# Varying an antibody Fv against a thiamine-binding domain protein

Our target was a small protein annotated as containing a thiamine-binding protein domain. The antibody's site on it spanned two helices and the neighboring loops and strands, with small, uncharged residues in the middle and charged ones around them.

Target sequence: MANALLSIQILPTTPGGESVIPYVDRAIEIIKASGVPYRVAPLETTMEGELSNLLAIVQEMNDAMTAKGCPSVISQIKVYYNPSSGASMGRLLEKYPDGQ

Starting antibody: VH: EVQLVQSGAEVKKPGSSVKVSCKASGGSSTGYIMSWVRQAPGQGLEWMGGIIRRSGTPNYAQKFQGRVTITADESTSTAYMELSSLRSEDTAVYYCARLDLVDPPLQRWSWGQGTLVTVSS VL: NFMLTQPHSVSESPGKTVTISCTRSSGSIGNFFVYWYQQRPGSAPTTVIYRDTERPSGVPDRFSGSIDSSSNSASLTISGLKTEDEADYYCQSSDFSSSAQVFGGGTKLTVL

Predicted structure:
């Protein structure tokens, strides 16, 4: 059972002032490759899982930005941590169905 | 290029445990997932669980929860899978597989050679 | 929980083209990468497609992968079939509701 939700907005400084979009797309591909449940939103991407695993993925996302040539990265992160009752995006969103 | 070398074949009695090792060599990425997959004779591939190197917190398939333990030793670049309370239906080839998370050409599963575990009375 | 459904077997003549489907039962096929593996008898699986459509170095360009969102499926296409392509083929993806990895049931390709 997942014990955390983690949202991240990754804000790399790009080499030469290039568009951030290809860099952010690469970071999201790390989430996709990891296999954890996730949801991309306009301002952030939310992951669901064991907190230690989610933090490890955050580290890999930041490492990917520097490996791609970014001199620095700001990561804005929020964590909901509930080890006793767990965490679920599906349960939090069920009363707000799309298309309303 | 990463190479995964697994421990040798084992013959086990029902009720015992087996621990299979998987040593990685080559590769430079620190961010990867190691997974364990088994294949019974004449059957398909079945995922057992995996572990993200950096976190050390394994994730298990529901079917194996309580019987499988997946660990990693960073100092030797070796991952382990231990399956307890063995039954004859656990007879299979056990594979480790590694996915590197960061570099897109390496975001693919590299497989070990497999370890045959035979459970017989 | 979800399933990946593949045909049990396919066959085709050398030089022809075959397509092996992999249909996801729930959640969008596009949310996670799809991988394809070739396995010959007695051997470990080898990756022939990763990241939905990419080929590892050394895999011939007659192997291609595709995603069809409308049918919620992935496909492996092998053109110019050779007898050496005779093997079992598996697709793999991740469970949207958990971090479990799921394999398709496998497809035996026979080249006649």
């Amino acid at each position: 059972m997942a014990n955390a939700l983690l949202s991240i907005q990754i804000l790399p400084t790009t080499p030469g002032g290039e568009s951030v979009i290809p860099y952010v797309d690469r970071a999201i591909e790390i989430i996709k490759a990891s296999g954890v449940p996730y949801r991309v939103a306009p301002l952030e991407t939310t992951m669901e899982g064991e907190l230690s695993n989610l933090l490890a993925i955050v580290q890999e996302m930041n490492d990917a930005m520097t490996a791609k040539g970014c001199p620095s990265v700001i990561s804005q992160i929020k964590v909901y941590y509930n080890p006793s009752s767990g965490a679920s995006m599906g349960r939090l969103l069920e009363k707000y169905p799309d298309g309303q | 290029e990463v190479q995964l070398v697994q421990s040798g074949a084992e013959v086990k009695k029902p009720g015992s445990s087996v621990k299979v090792s998987c040593k990685a060599s080559g590769g430079s990425s620190t961010g990867y997932i190691m997974s364990w997959v088994r294949q019974a004779p004449g059957q398909g591939l079945e995922w057992m669980g995996g572990i993200i190197r950096r976190s050390g917190t394994p994730n298990y398939a529901q079917k194996f929860q309580g019987r499988v333990t997946i660990t990693a030793d960073e100092s030797t670049s070796t991952a382990y899978m231990e399956l307890s309370s063995l039954r004859s239906e656990d007879t299979a080839v056990y594979y480790c597989a590694r996915l590197d998370l960061v570099d897109p050409p390496l975001q693919r599963w590299s497989w070990g050679q497999g370890t045959l575990v035979t459970v017989s009375s | 929980n979800f399933m990946l459904t593949q045909p049990h077997s396919v066959s085709e003549s050398p030089g022809k083209t075959v397509t092996i489907s992999c249909t996801r039962s729930s959640g969008s096929i596009g949310n996670f990468f799809v991988y394809w593996y070739q396995q010959r008898p007695g051997s470990a699986p080898t990756t022939v497609i990763y990241r939905d459509t990419e080929r590892p170095s050394g895999v011939p360009d007659r192997f291609s992968g595709s995603i069809d969102s409308s049918s919620n499926s992935a496909s492996l296409t092998i053109s110019g079939l050779k007898t050496e392509d005779e093997a079992d083929y598996y697709c793999q993806s991740s469970d949207f509701s958990s971090s479990a990895q799921v394999f398709g049931g496998g497809t035996k390709l026979t080249v006649l």

I'll label antibody residues heavy or light, numbered sequentially along each chain rather than by an antibody scheme; unlabelled residues belong to the target. Every structure and outcome here was computed, with nothing measured in a lab. Each step was compared with the parent sequence, meaning the best design up to that point.

## Heavy P105D

We begin in CDR-H3, where heavy P105, which had no lasting contact with the target, became aspartate. With this change applied, predicted binding was enhanced, and it was carried forward.

The aspartate made no lasting contact either, although heavy Q107 gained a hydrogen bond to R26, and light R51 came near that same arginine. A negative charge may have suited this positive neighborhood, but that explanation is indirect.

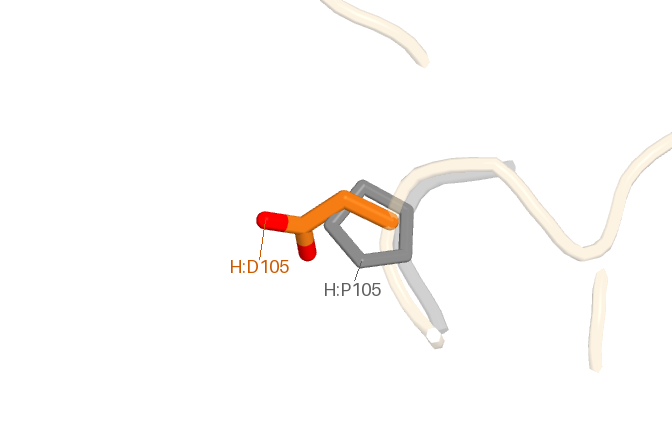
Heavy P105D, with the old side chain gray and the new one orange; target residues, blue in these close-ups, were too distant to draw here. The close-ups each come from a single predicted structure, whose polar contacts are dashed; the text goes by what most predictions agree on, which may be fewer bonds.

## Heavy P104D

Next door, heavy P104 rested against R26, and it too became aspartate. The modelled interaction lost strength against the parent sequence, so the proline stayed.

The aspartate still touched R26 and added a salt bridge to it, while heavy Q107 lost its hydrogen bond there. Perhaps the bridge did not repay the cost of stripping water from a carboxylate, or of placing it beside heavy D105.

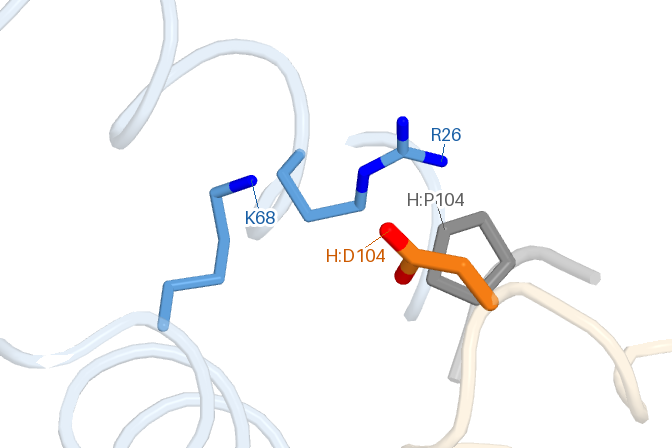
Heavy P104D, shown with target R26 and K68.

## Light N31R

In CDR-L1, light N31 made a backbone hydrogen bond to Y38 and was replaced by arginine. This form was predicted to grip the target about as tightly, and it was not kept.

The hydrogen bond survived, as backbone bonds often do when a side chain is swapped. The arginine also leaned on Y38, apparently to little benefit.

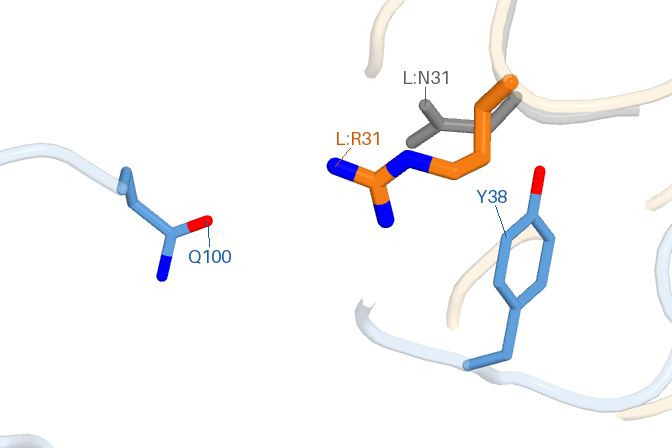
Light N31R, shown with target Y38 and Q100.

## Heavy T57Q

In CDR-H2, heavy T57, hydrogen-bonded to S52, became glutamine. The computed interface was about as stable as before, and the parent sequence stood.

Glutamine gave up that bond and lay against E50 and N53, so one modest interaction may simply have replaced another.

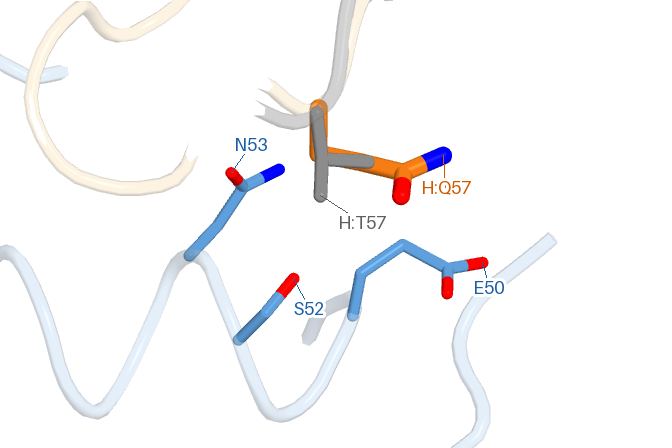
Heavy T57Q, shown with target E50, S52 and N53.

## Light Q101R

This step put arginine in place of light Q101, a CDR-L3 residue with no consistent partner on the target. The change strengthened the predicted association and joined the parent sequence.

The arginine hydrogen-bonded to the backbone of A33 and S34. Carbonyl oxygens at the end of a helix often lack partners, and a long, positive donor probably reached them where glutamine could not. Contacts also shifted elsewhere, including the loss of heavy Q107's bond to R26.

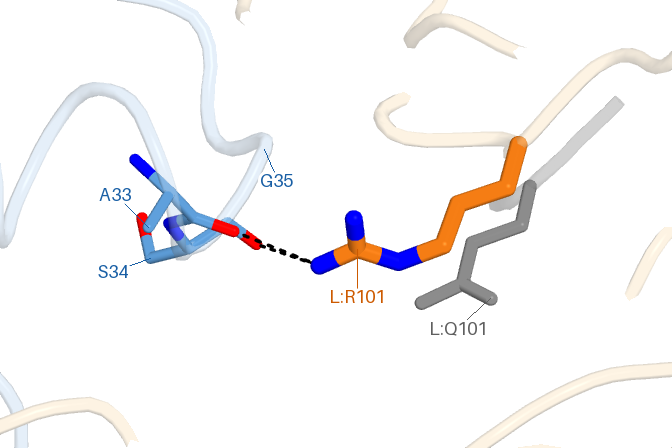
Light Q101R, shown with target A33, S34 and G35.

## Heavy G31M

Heavy G31 in CDR-H1 only grazed E60, and methionine took its place. The change greatly weakened predicted binding and was dropped.

Methionine settled against A56 and E60, while heavy R54 lost its packing on A56, Q59 and E60. The likely lesson is that the space beside the glycine was already in use, and filling it displaced a valuable neighbor.

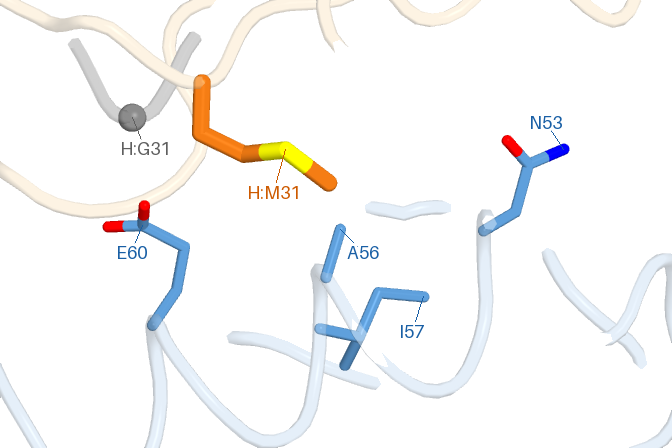
Heavy G31M, shown with target N53, A56, I57 and E60.

## Light R51H

Light R51 in CDR-L2 formed a salt bridge with E29 but also sat near the like-charged R26. With histidine there, expected binding was reduced, so arginine remained.

The shorter, mostly neutral histidine held no regular contact. The bridge from light D52 to K32 vanished too, as did some CDR-H3 packing. Those losses seemed to outweigh any relief from repulsion.

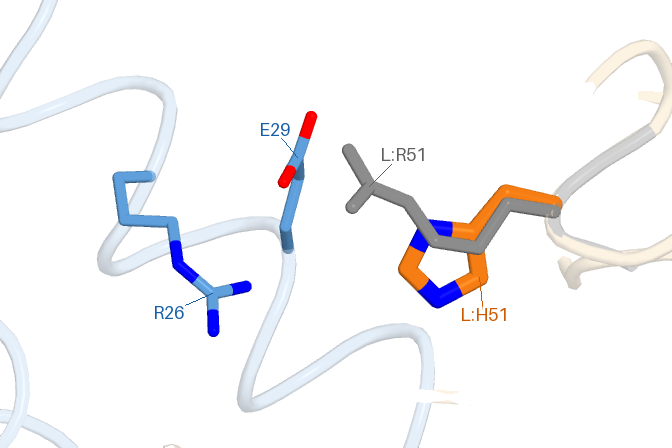
Light R51H, shown with target R26 and E29.

## Light F96D

Back in CDR-L3, light F96 lay against P37 and Y38 and was changed to aspartate. The modelled interaction gained strength, and this variant became the parent sequence.

The aspartate merely brushed P37, and nothing new appeared elsewhere, so the contacts did not explain the gain. Possibly this edge position suited a small, water-loving group better than a ring.

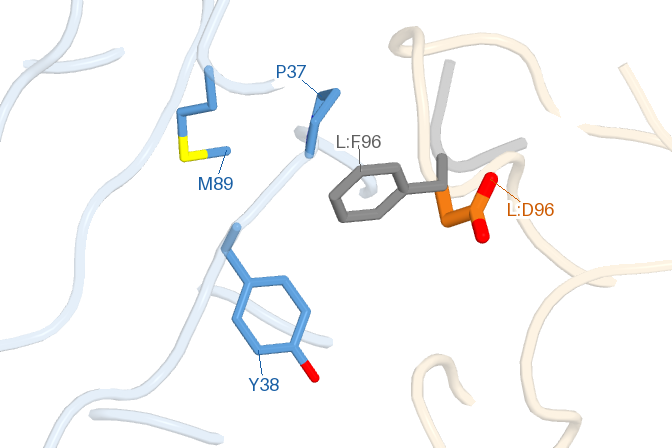
Light F96D, shown with target P37, Y38 and M89.

## Heavy R54S

Heavy R54 in CDR-H2 stretched across A56, Q59 and E60, forming salt bridges with E60 and D63. The serine form was predicted to hold the target less tightly and was set aside.

Serine made no persistent contact, and heavy T57 lost its packing on N53. This acidic helix face presumably called for both length and positive charge.

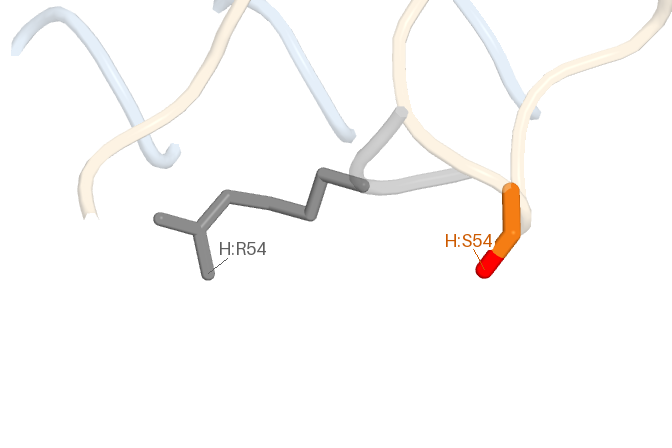
Heavy R54S, with the old binder laid onto the new pose and no target residue near enough to draw.

## Heavy V102M

Heavy V102 in CDR-H3 touched E60, D63 and A64, and became methionine. The interface was computed to be about as stable as before, so valine stayed.

Methionine kept D63 and A64, but neither it nor heavy R54 now packed against E60. Extra hydrophobic length seemed to offer no net advantage.

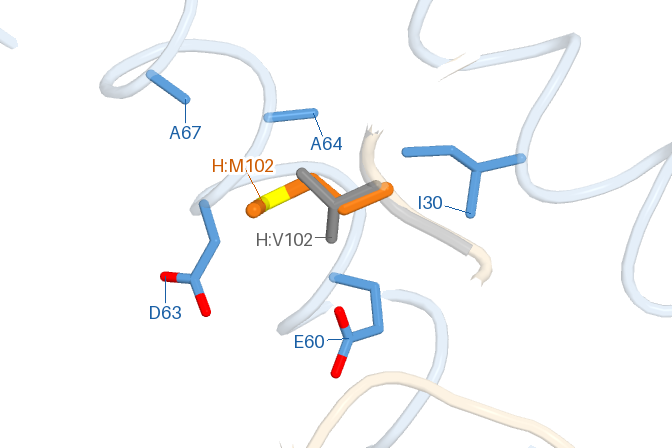
Heavy V102M, shown with target I30, E60, D63, A64 and A67.

## Heavy L101A

Its neighbor, heavy L101, sat against A33 and S34 and was shortened to alanine. Relative to the parent sequence, this sharply weakened the predicted association, and leucine was retained.

The variant could not be placed reliably on the target, so I can't describe its contacts. My inference is that leucine filled a space between the helices and anchored the loop, which a methyl group could not do.

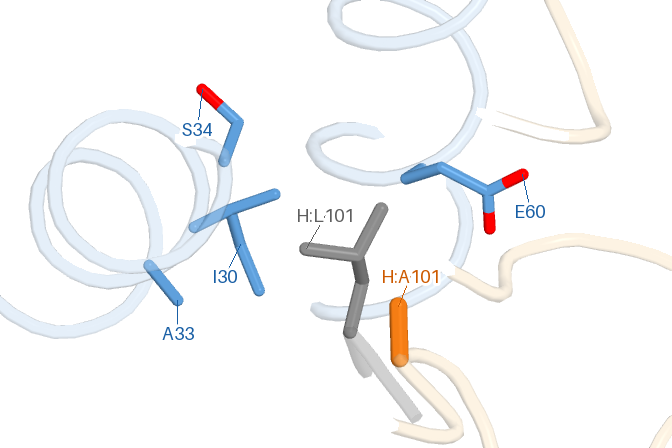
Heavy L101A, with the variant laid onto the earlier design's pose beside target I30, A33, S34 and E60.

## Heavy R53A and light S97K

This step combined two changes. Heavy R53, which had no stable target contact, became alanine, and light S97, which skimmed P37 and E48, became lysine. Together they strengthened predicted binding, and both were kept.

The alanine still had no partner, the lysine only skimmed the same residues, and heavy R54 lost packing on E60, so the contacts offered no explanation. Lysine might have felt a longer-range attraction to E48, but neither change was tested alone, and neither can take the credit.

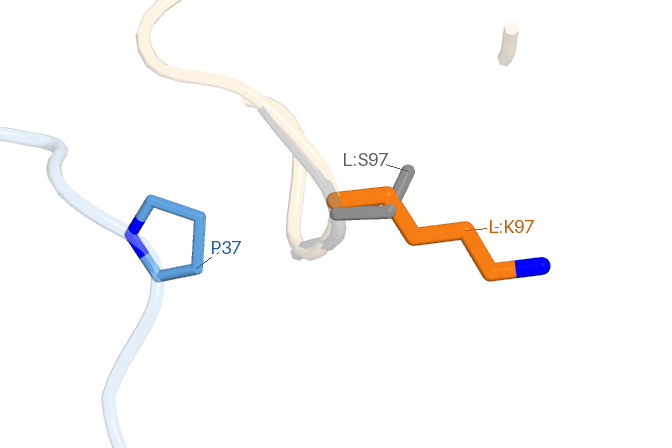
Light S97K, shown with target P37.

## Heavy P104A

We return to heavy P104, still resting on R26, this time with alanine as the replacement. Predicted binding was roughly maintained, and the parent sequence stood.

Alanine also touched R26, while heavy L99 gained packing on A33 and heavy L101 lost it on S34. The proline ring thus seemed dispensable, suggesting that the earlier trouble here came from aspartate itself.

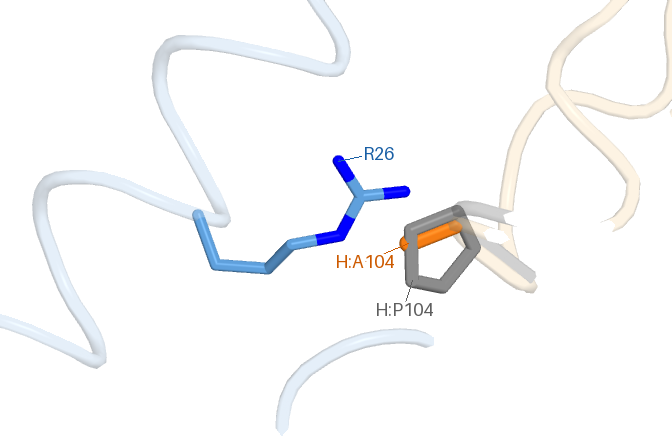
Heavy P104A, shown with target R26.

## Heavy L99F

Heavy L99 in CDR-H3, by now scarcely touching A33, was enlarged to phenylalanine. The computed interaction lost strength, and the change was discarded.

The ring did press against A33, but the backbone hydrogen bonds from heavy T57 to N53 and heavy L101 to R26 disappeared, along with light D52's bridge to K32. Added bulk near the center may have nudged both chains out of position.

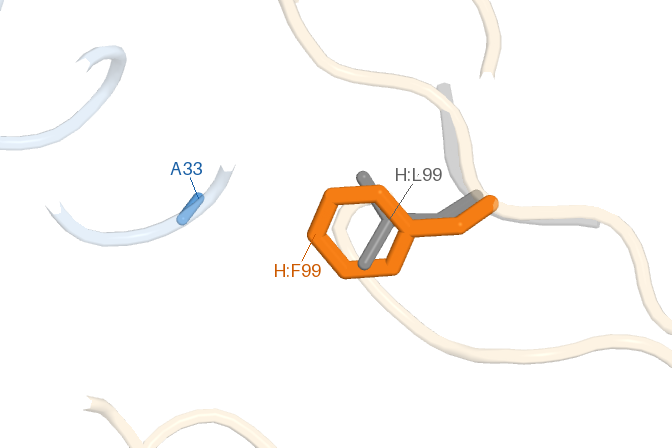
Heavy L99F, shown with target A33.

## Heavy T57Q in the newer parent sequence

Heavy T57 now touched E50 and N53, with a hydrogen bond to S52 and a backbone one to N53. After the change to glutamine, the modelled interface was again about as stable, and threonine stayed.

Glutamine kept the packing without either hydrogen bond, which suggested that those bonds brought little net benefit.

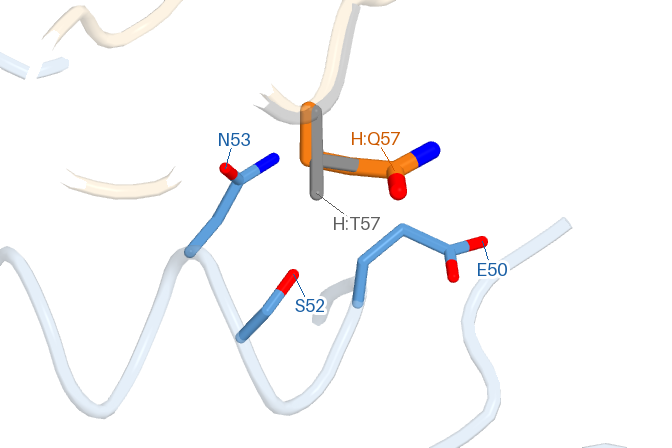
Heavy T57Q, shown with target E50, S52 and N53.

## What this target wants from a binder

The best design of the series carried heavy R53A and P105D with light F96D, S97K and Q101R. It was predicted to bind far better than the start, and its interface was modelled with confidence.

Final antibody: VH: EVQLVQSGAEVKKPGSSVKVSCKASGGSSTGYIMSWVRQAPGQGLEWMGGIIARSGTPNYAQKFQGRVTITADESTSTAYMELSSLRSEDTAVYYCARLDLVDPDLQRWSWGQGTLVTVSS VL: NFMLTQPHSVSESPGKTVTISCTRSSGSIGNFFVYWYQQRPGSAPTTVIYRDTERPSGVPDRFSGSIDSSSNSASLTISGLKTEDEADYYCQSSDDKSSARVFGGGTKLTVL

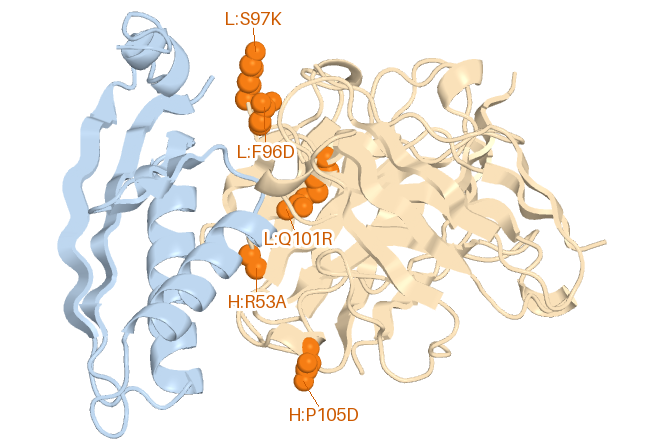
The whole final complex, with the target pale blue, the binder pale orange and the side chains that differ from the start as orange spheres.

So what should you take away? The predictions favored a leucine-sized hydrophobic anchor at heavy 101, lying against I30, A33, S34 and E60. Around it they favored long, positive side chains: arginine at heavy 54 for E60 and D63, at light 51 for E29, and at light 101 for the backbone of A33 and S34. Light F32, light F33 and light D52 also lined the interface, though they were never varied.

At the margins, the predictions preferred aspartate at heavy 105 and light 96, and heavy A53 together with light K97, for reasons the contacts left open. Light 31, heavy 57 and heavy 102 tolerated the alternatives tried, and heavy 104 accepted alanine.

They disfavored shrinking the anchor, removing the salt-bridging arginines, adding bulk at heavy 31 or heavy 99, and placing aspartate at heavy 104. The bulky changes and that aspartate each gained a local contact while neighbors lost theirs, so judge a new contact by what happens across the whole interface.